# Mutating a minibinder against CinA

The target is competence/damage-inducible protein CinA from Alphaproteobacteria.

Target sequence: MSGRAGAGAREMGTTGDGAMTDTLSPALPADLDRRIHEVMGRICARGYRLATAESCTGGLIASVLTDVPGCAHVFERGFVVYSPEAKREILGVSQLLLDGPGPVSEPVARAMAEGALARSITEMAIAVTGFAGPGGPGDEPGLVHVAVAMHRRPTLHRVARFQDGSRGAVRLGALSVVLELMEAQLEGAPAA

Starting binder sequence: MKTVEVDGYEVEYEEDEENGTLKITATVDLEEEPEVSARYFAFQQVSEIKKFRDNLDLTDSEIDQKKDGSNLIQTLTIKLKQ

The two are predicted to dock like this:
């Protein structure tokens, strides 16, 4: 029951063919891994495809979402945009937003998600921007903005402040928020 | 203020009728749970609350997470649809 950790990693070297195609499951908390499979299964059942726009997570979202057996085809494309210039040039985030509220902000997260949606052949796009390290003056370590966009639906946004977390913990916290907002978008959404 | 038990954890929630918001607070003891797993579990509390509160407006929401001793305390603030 609760408290069981790393169950998916145990004895993997002795299983049949499945051990030779090991996933990232041993590197993830068991409950989070289970949730990834659940959400991706629902996306797959809807016939949806996904795009990602990542900054502070460095491609982690794309990696874990493509690691679900039988559902990897759901992932259509990903954008990793670390610099403000990349956000502008690749995803069309306006310079006014980058100069005003800044690259780690609600408006930029929304623009990143909407930009990824517009620049892909997908039904849903995910954006993550934040501070996973100390940063410069005025930066707030552990501040993360997540947005999930779909055509003809309002973009969902959440700001999260992860105090005292390691870079890895902040990245996994961001992943958890991503999964929650993806599921929220699926509620009431039609099949593709 | 109300409480509900989710997977052995007491989750507090409080509706601010004047501002149309719901605050959800979960506390996890990090000495009894691995830190990474505890972060994920705390986020899962929102999914369980949705099972009996269905007018949540997630167009803009906020999480504040902090430590107090060995406790990880998460407060999620969500707007309610009218």
């Amino acid at each position: 029951m609760s408290g069981r950790a790393g169950a998916g990693a145990r004895e993997m070297g002795t299983t049949g063919d499945g051990a030779m195609t090991d996933t990232l499951s041993p590197a993830l908390p068991a409950d989070l891994d289970r949730r990834i499979h659940e959400v991706m299964g629902r996306i797959c059942a809807r016939g949806y495809r996904l795009a990602t726009a990542e900054s502070c997570t460095g491609g982690l979202i794309a990696s874990v979402l493509t690691d679900v057996p039988g559902c990897a085809h759901v992932f259509e494309r990903g954008f990793v945009v670390y610099s403000p210039e990349a956000k502008r040039e690749i995803l069309g985030v306006s310079q006014l937003l980058l100069d005003g509220p800044g690259p780690v902000s609600e408006p930029v997260a929304r623009a990143m998600a909407e930009g990824a949606l517009a620049r892909s052949i997908t039904e849903m796009a995910i954006a993550v921007t934040g501070f996973a390290g100390p940063g410069g003056p005025g930066d707030e370590p552990g501040l993360v903005h997540v947005a999930v966009a779909m055509h003809r639906r309002p973009t969902l946004h959440r700001v999260a402040r992860f105090q005292d977390g390691s870079r890895g913990a902040v990245r996994l916290g961001a992943l958890s928020v991503v999964l929650e907002l993806m599921e929220a978008q699926l509620e009431g959404a039609p099949a593709a | 203020m109300k409480t509900v038990e989710v997977d052995g954890y007491e989750v507090e929630y409080e509706e601010d009728e004047e501002n149309g918001t719901l605050k959800i607070t979960a506390t996890v003891d990090l000495e009894e749970e691995p830190e990474v797993s505890a972060r994920y579990f705390a986020f899962q509390q929102v999914s369980e609350i949705k099972k009996f509160r269905d007018n949540l407006d997630l167009t803009d929401s906020e999480i504040d997470q902090k430590k107090d001793g060995s406790n990880l305390i998460q407060t999620l603030t969500i707007k309610l649809k009218q």

Every structure and every change in binding described here is a computed prediction rather than a measurement.

## Step 1: p.Tyr40Trp + p.Ser61Asp

Applied to the starting binder, our first template, p.Tyr40Trp + p.Ser61Asp is predicted to diminish binding greatly. In the template, Tyr40 of the first helix rests against the target's Asp31, Leu32 and Arg35. Ser61, on the binder's fourth strand, pairs its backbone with target His157 and Val159 and hydrogen-bonds to Arg158. The variant cannot be placed reliably, so its contacts are unknown. Either tryptophan's bulk or aspartate's charge could be responsible.

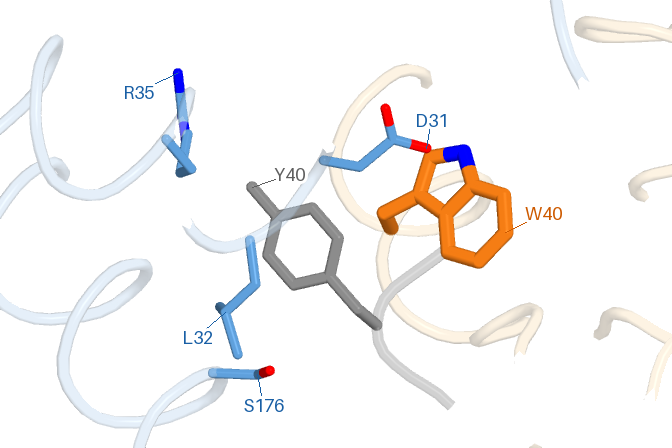
The p.Tyr40Trp mutation is overlaid on the template's pose, with the old side chain gray, the new one orange, and target Asp31, Leu32, Arg35 and Ser176 blue. Throughout, dashed lines are the polar contacts of just the one model drawn; a bond that most other predictions lack is treated as absent in the text.

## Step 2: p.Ile63Val + p.Asp68Glu

The pair p.Ile63Val + p.Asp68Glu comes out far behind in the prediction. On the binder's fourth strand, Ile63 lies against target Arg158 and Ala160 and makes backbone hydrogen bonds with Val159 and Arg161. Binder Asp68 has no consistent partner. No dependable complex emerges. Valine is one carbon smaller and may leave a gap, though its effect is not isolated.

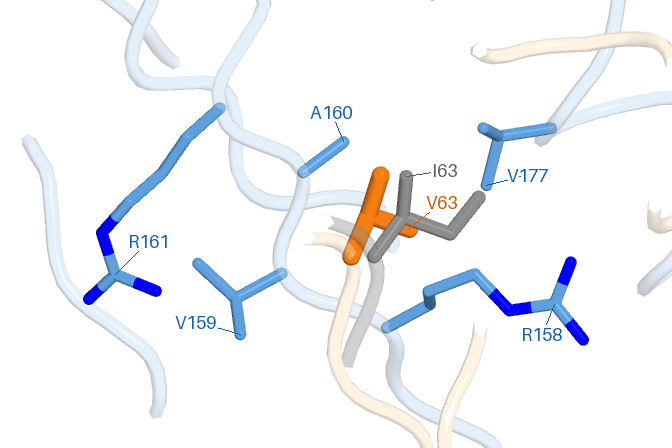
Overlaid on the template's pose, p.Ile63Val appears with target Arg158, Val159, Ala160 and Arg161.

## Step 3: p.Asp60Tyr + p.Ser61Thr

Together, p.Asp60Tyr + p.Ser61Thr are predicted to diminish binding sharply. Binder Asp60 hydrogen-bonds to target His157 but sits near the similarly charged Glu106. Tyrosine would remove that repulsion while adding a large ring, and threonine adds a methyl group where the strands pair. Crowding is plausible, but the variant's position is too uncertain to tell.

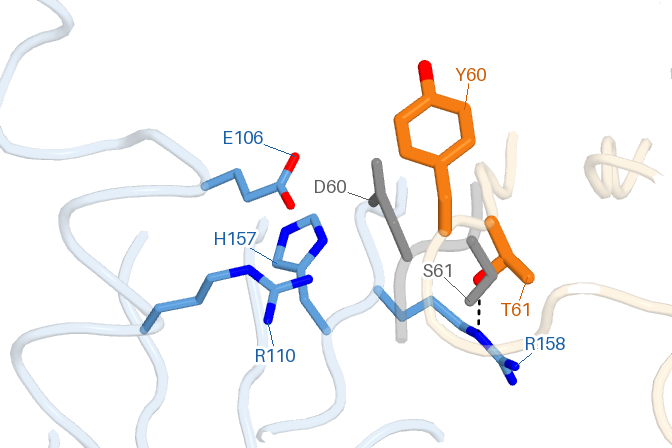
The mutations p.Asp60Tyr + p.Ser61Thr are shown with target Glu106, Arg110, His157 and Arg158.

## Step 4: p.Phe43Asn + p.Thr59Tyr

With p.Phe43Asn + p.Thr59Tyr, the design falls far behind in the prediction. The template's helical Phe43 touches target Ser176. Its loop residue Thr59 meets target Pro154 and uses its backbone to hydrogen-bond with Arg110 and His157. The variant has no trustworthy placement, perhaps because it loses a nonpolar surface or gains bulk at the entrance to the strand.

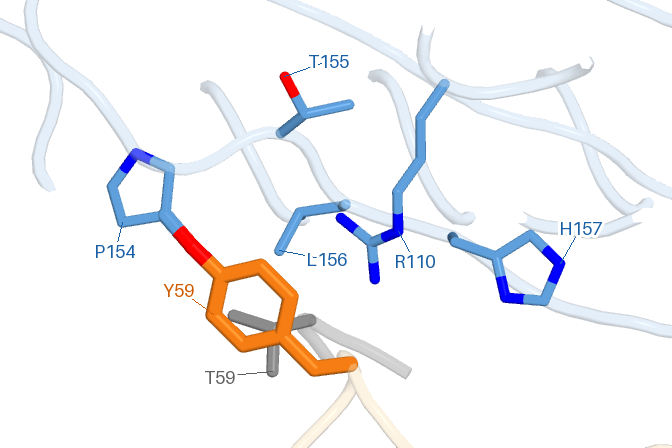
The p.Thr59Tyr site is drawn with target Arg110 and Pro154 through His157.

## Step 5: p.Arg39Gln + p.Glu62Gln

The combination p.Arg39Gln + p.Glu62Gln is predicted to diminish binding. Binder Arg39 only grazes target Gly165 and Ala169, whereas binder Glu62 lies against target Val159 and forms a salt bridge with Arg161. Glutamine has roughly glutamate's shape without its charge, so losing the bridge is a reasonable suspect, although the new contacts are unresolved. The starting design remains the template.

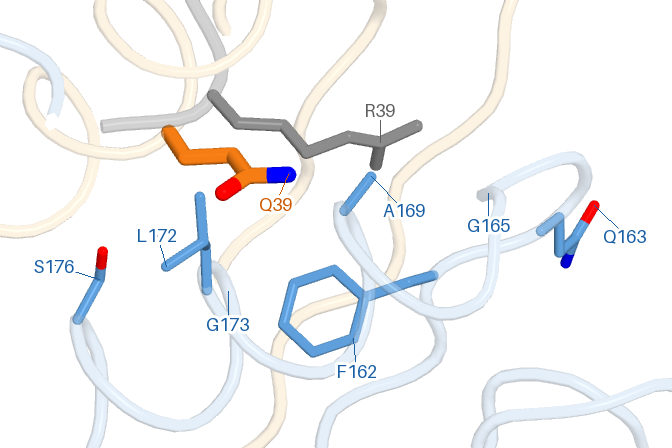
Target Gly165, Ala169 and Leu172 are among the residues shown around p.Arg39Gln.

## Step 6: p.Glu5Ile + p.Gln44Asp

The variant p.Glu5Ile + p.Gln44Asp comes out ahead in the prediction and becomes the template. Binder position 5, on the first strand, has no lasting target contact before or after. In a binder loop, Gln44 leans on target Arg35, while its replacement only brushes Glu180. Binder Val36, Leu58 and Thr59 also lose their packing against target Pro29, Leu156 and Pro154, respectively. These contacts do not explain the gain.

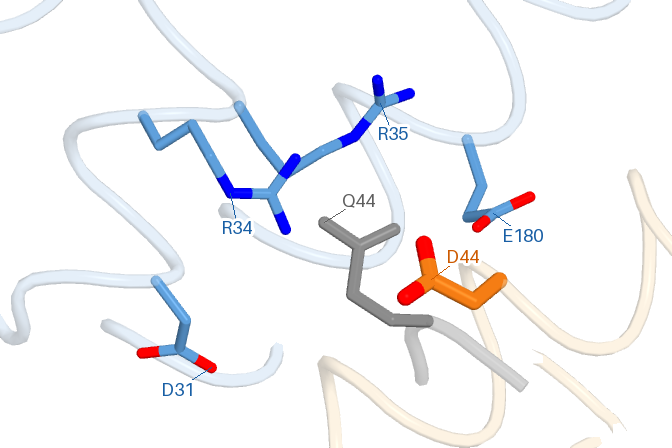
The p.Gln44Asp mutation is shown with target Asp31, Arg34, Arg35 and Glu180.

## Step 7: p.Val36Leu + p.Asp64Val

Adding p.Val36Leu + p.Asp64Val is predicted to boost binding, and both mutations join the template. Neither residue at binder loop position 36 holds a target contact. On the fourth strand, Asp64's hydrogen bond to target Gln163 gives way to Val64 lying against target Arg161. Binder Leu58 regains target Leu156, and binder Ser61 gains a hydrogen bond to the backbone of target His157. Valine favors strands and may suit arginine's hydrocarbon stem, but neither mutation can be credited alone.

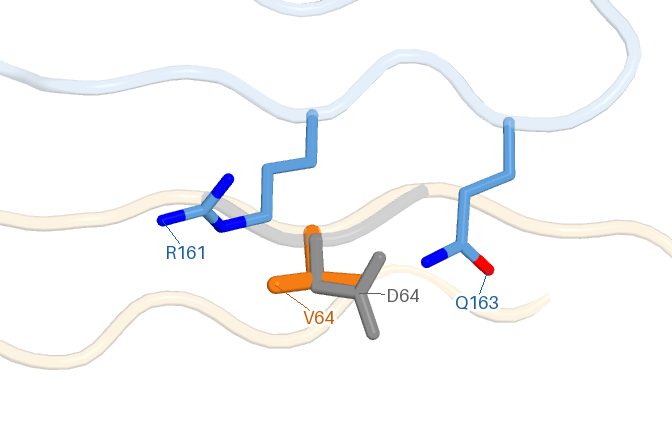
Target Arg161 and Gln163 are drawn beside p.Asp64Val.

## Step 8: p.Arg39Glu + p.Tyr40Glu

In the prediction, p.Arg39Glu + p.Tyr40Glu comes out behind. Binder position 39 keeps target Ala169 and Leu172, loses Pro29 and gains a backbone hydrogen bond to Ser176. Position 40 trades target Leu32 for Pro29 and a hydrogen bond to Ala30's backbone, while staying beside Asp31, which may repel the new glutamate. The salt bridge that the template's Asp44 now makes with target Arg158 disappears, as does binder Gln45's contact with target Arg35.

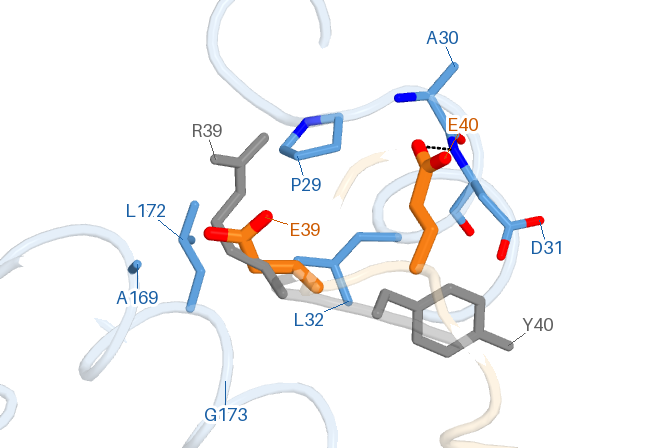
The mutations p.Arg39Glu + p.Tyr40Glu appear with target Pro29 through Leu32, Ala169 and Leu172.

## Step 9: p.Ser37Ile + p.Glu62Lys

Introducing p.Ser37Ile + p.Glu62Lys is predicted to diminish binding substantially. Binder loop position 37, previously without a stable partner, skims target Arg10 and Met12. Lys62 still touches target Val159 but cannot form the salt bridge with Arg161. The binder shifts, bringing its Leu36 onto target Ala169 and Leu172 and breaking its Asp44 bridge to target Arg158. The lost charge pairs probably outweigh the new packing.

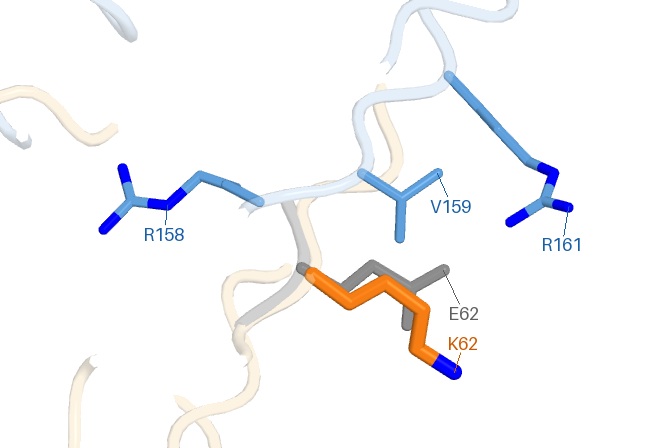
The p.Glu62Lys mutation is shown with target Arg158, Val159 and Arg161.

## Step 10: p.Glu62Lys + p.Val64Glu

The design carrying p.Glu62Lys + p.Val64Glu lands far behind in the prediction. Both template residues engage target Arg161, Glu62 through charge and Val64 through packing. The variant yields no reliable bound arrangement, so an acid farther along the strand apparently cannot make up for reversing the charge at position 62.

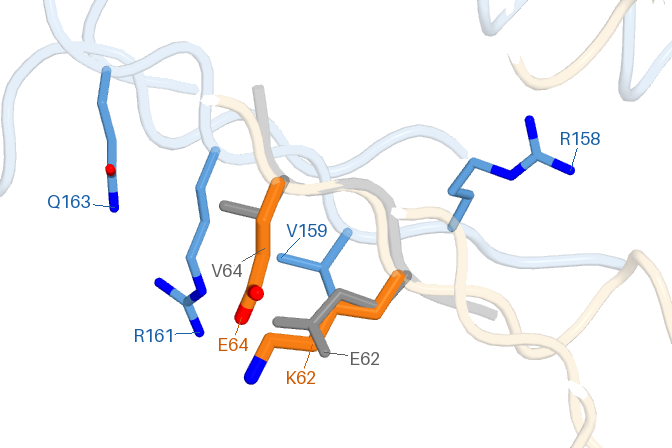
Overlaid on the template's pose, p.Glu62Lys + p.Val64Glu is drawn with target Val159, Arg161 and Gln163.

## Step 11: p.Asp44Glu + p.Leu58Ala

The mutations p.Asp44Glu + p.Leu58Ala are predicted to diminish binding. Binder Asp44 pairs with target Arg158, despite the nearby acid Glu180, whereas the longer Glu44 pairs with target Arg35. Ala58 scarcely reaches target Leu156, although binder Thr59 now touches it. Binder Ser37 gains a hydrogen bond to target Asp31, and binder Ser61 loses one to target His157. The switched bridge or the smaller nonpolar side chain could account for the decline.

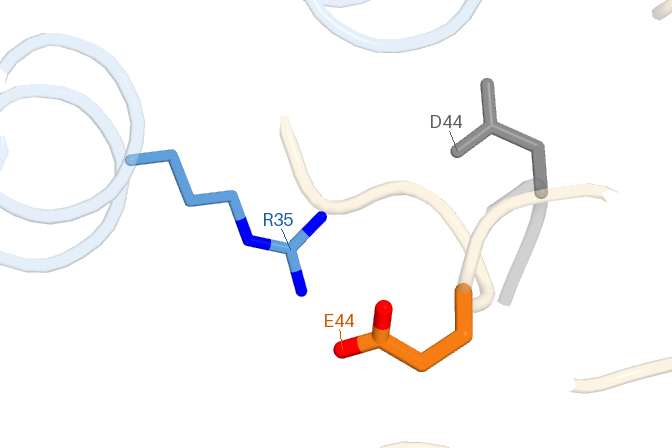
The p.Asp44Glu mutation appears beside target Arg35, with the old binder overlaid on the new pose.

## Step 12: p.Gln45Leu + p.Ser61Ala

The prediction puts p.Gln45Leu + p.Ser61Ala far behind the template. Binder loop residue Gln45 contacts target Arg35 and Glu180, charged surroundings that may disfavor leucine. Alanine lacks the hydroxyl that lets binder Ser61 hydrogen-bond to target Arg158. Either change could matter, and the variant cannot be positioned well enough to show its contacts.

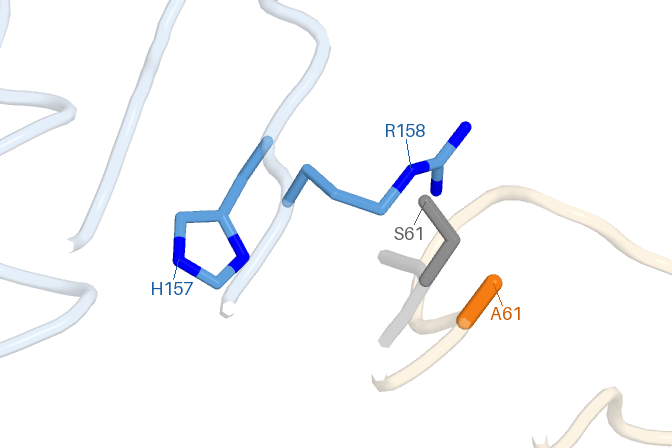
Target His157 and Arg158 are shown with p.Ser61Ala.

## Step 13: p.Val64Tyr + p.Lys66Ile

Combining p.Val64Tyr + p.Lys66Ile is predicted to diminish binding greatly. These binder strand positions keep their respective target partners, Arg161 and Gln163. Binder Gln45 even gains a backbone hydrogen bond to target Glu180, and binder Thr59 reaches target Pro154. The contacts leave this large loss unexplained, a reminder that more contacts need not mean stronger predicted binding.

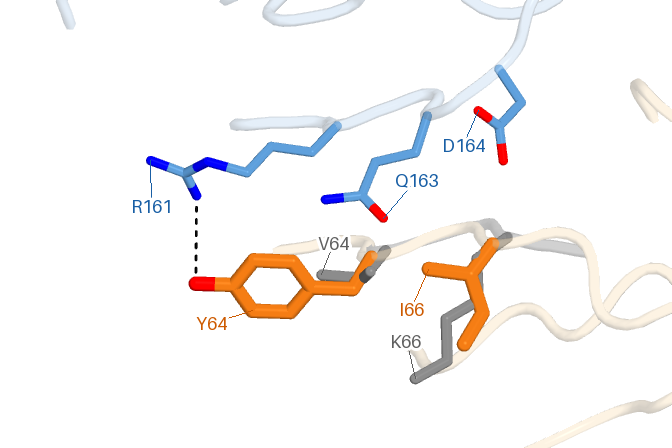
The mutations p.Val64Tyr + p.Lys66Ile are drawn with target Arg161, Gln163 and Asp164.

## Step 14: p.Asp7Asn + p.Ser70Lys

With p.Asp7Asn + p.Ser70Lys, the design comes out ahead in the prediction and becomes the template. Both positions lie in binder loops with no persistent target contact before or after. Elsewhere, binder Leu36 settles against target Ala169, and binder Ser61 loses a hydrogen bond to target His157 while keeping its backbone pairing. The mutations make the binder's net charge more positive and may act indirectly, but the contacts give no clear cause.

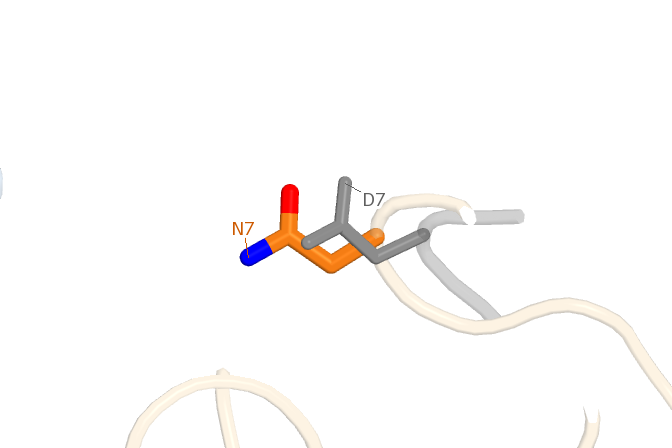
The p.Asp7Asn site is shown, with no target residue close enough to draw.

## Step 15: p.Val46Arg + p.Gln74Asp

The pair p.Val46Arg + p.Gln74Asp is predicted to diminish binding steeply. Val46, in the binder's second helix, lightly touches target Arg158 and Glu180. Arginine forms a salt bridge with Glu180 but brings its positive charge close to Arg158, which may cost more than the bridge returns. Binder position 74 has no regular target contact in either form, though aspartate could destabilize the fifth strand, where it sits.

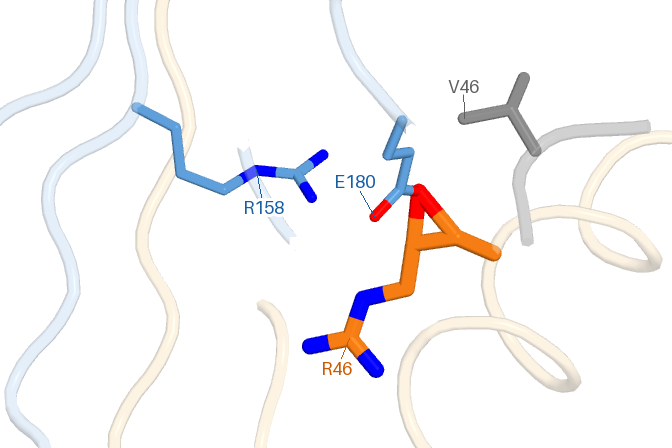
The p.Val46Arg mutation appears with target Arg158 and Glu180.

## Step 16: p.Asp44Pro + p.Gln65Asn

The variant p.Asp44Pro + p.Gln65Asn comes out behind in the prediction. Like Gln65, binder Asn65 pairs its backbone with target Arg161 and Gln163 and rests on Phe162. Pro44 loses the salt bridge to target Arg158 and finds no other partner. The binder shifts, its Leu36 leaving target Ala169 while its Arg39 and Tyr40 meet target Pro29 and Ser176. The lost bridge or a stiffer loop seems the likelier cause, though proline is not tested alone.

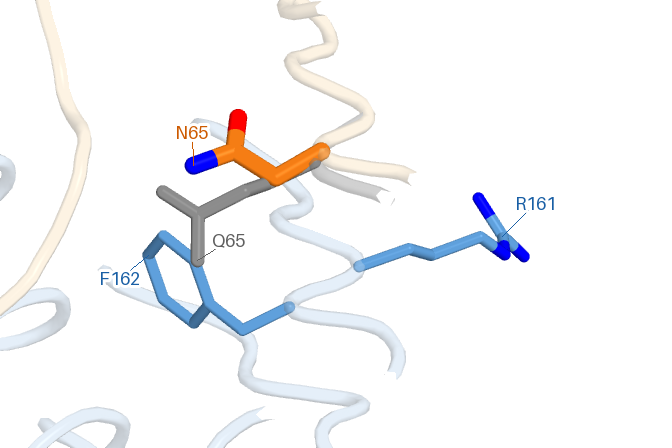
Target Arg161 and Phe162 are drawn beside p.Gln65Asn.

## The resulting design

The best design overall is the template from step 14, carrying p.Glu5Ile + p.Asp7Asn + p.Val36Leu + p.Gln44Asp + p.Asp64Val + p.Ser70Lys. It comes out far ahead of the starting binder in the prediction, and its interface is modelled with confidence.

Final binder sequence: MKTVIVNGYEVEYEEDEENGTLKITATVDLEEEPELSARYFAFDQVSEIKKFRDNLDLTDSEIVQKKDGKNLIQTLTIKLKQ

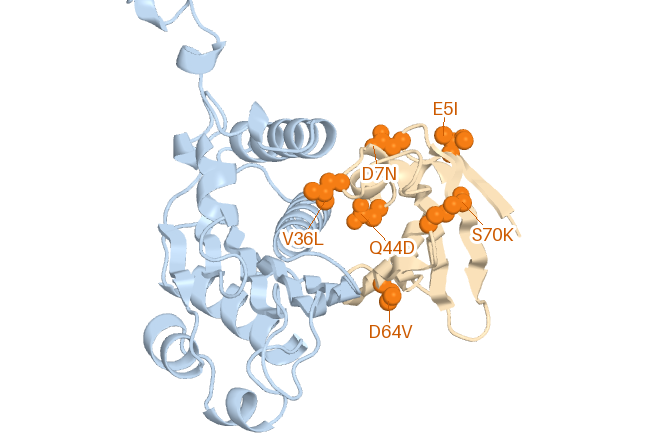
The whole final complex shows the target in pale blue and the binder in pale orange, with side chains that differ from the start as orange spheres.

## What this target wants from a binder

The predictions favor a binder whose residues 59 to 65 pair, backbone to backbone, with the target from His157 to Gln163. Along this stretch they favor a small hydroxyl side chain at 61 for target Arg158, an acid at 62 for target Arg161, and branched nonpolar residues, Ile63 and Val64. Just before these, binder Leu58 covers target Leu156 and binder Asp60 hydrogen-bonds to target His157.

Beside the strand, the favored design places a short acid, Asp44, at target Arg158 and polar Gln45 against target Arg35 and Glu180. Its Lys50 pairs with target Glu187. Its Leu36 supplies nonpolar contact with target Pro29 and Ala169, and its Phe41 with target Ser176.

Because the mutations come in pairs, each preference is an inference. With that caution, the predictions argue against replacing binder Ser61, removing the negative charge at 62, shortening Leu58 or Ile63, or putting tyrosine at 59, 60 or 64. They also disfavor acids at both 39 and 40, glutamate or proline in place of Asp44, and arginine at 46 beside the target's Arg158.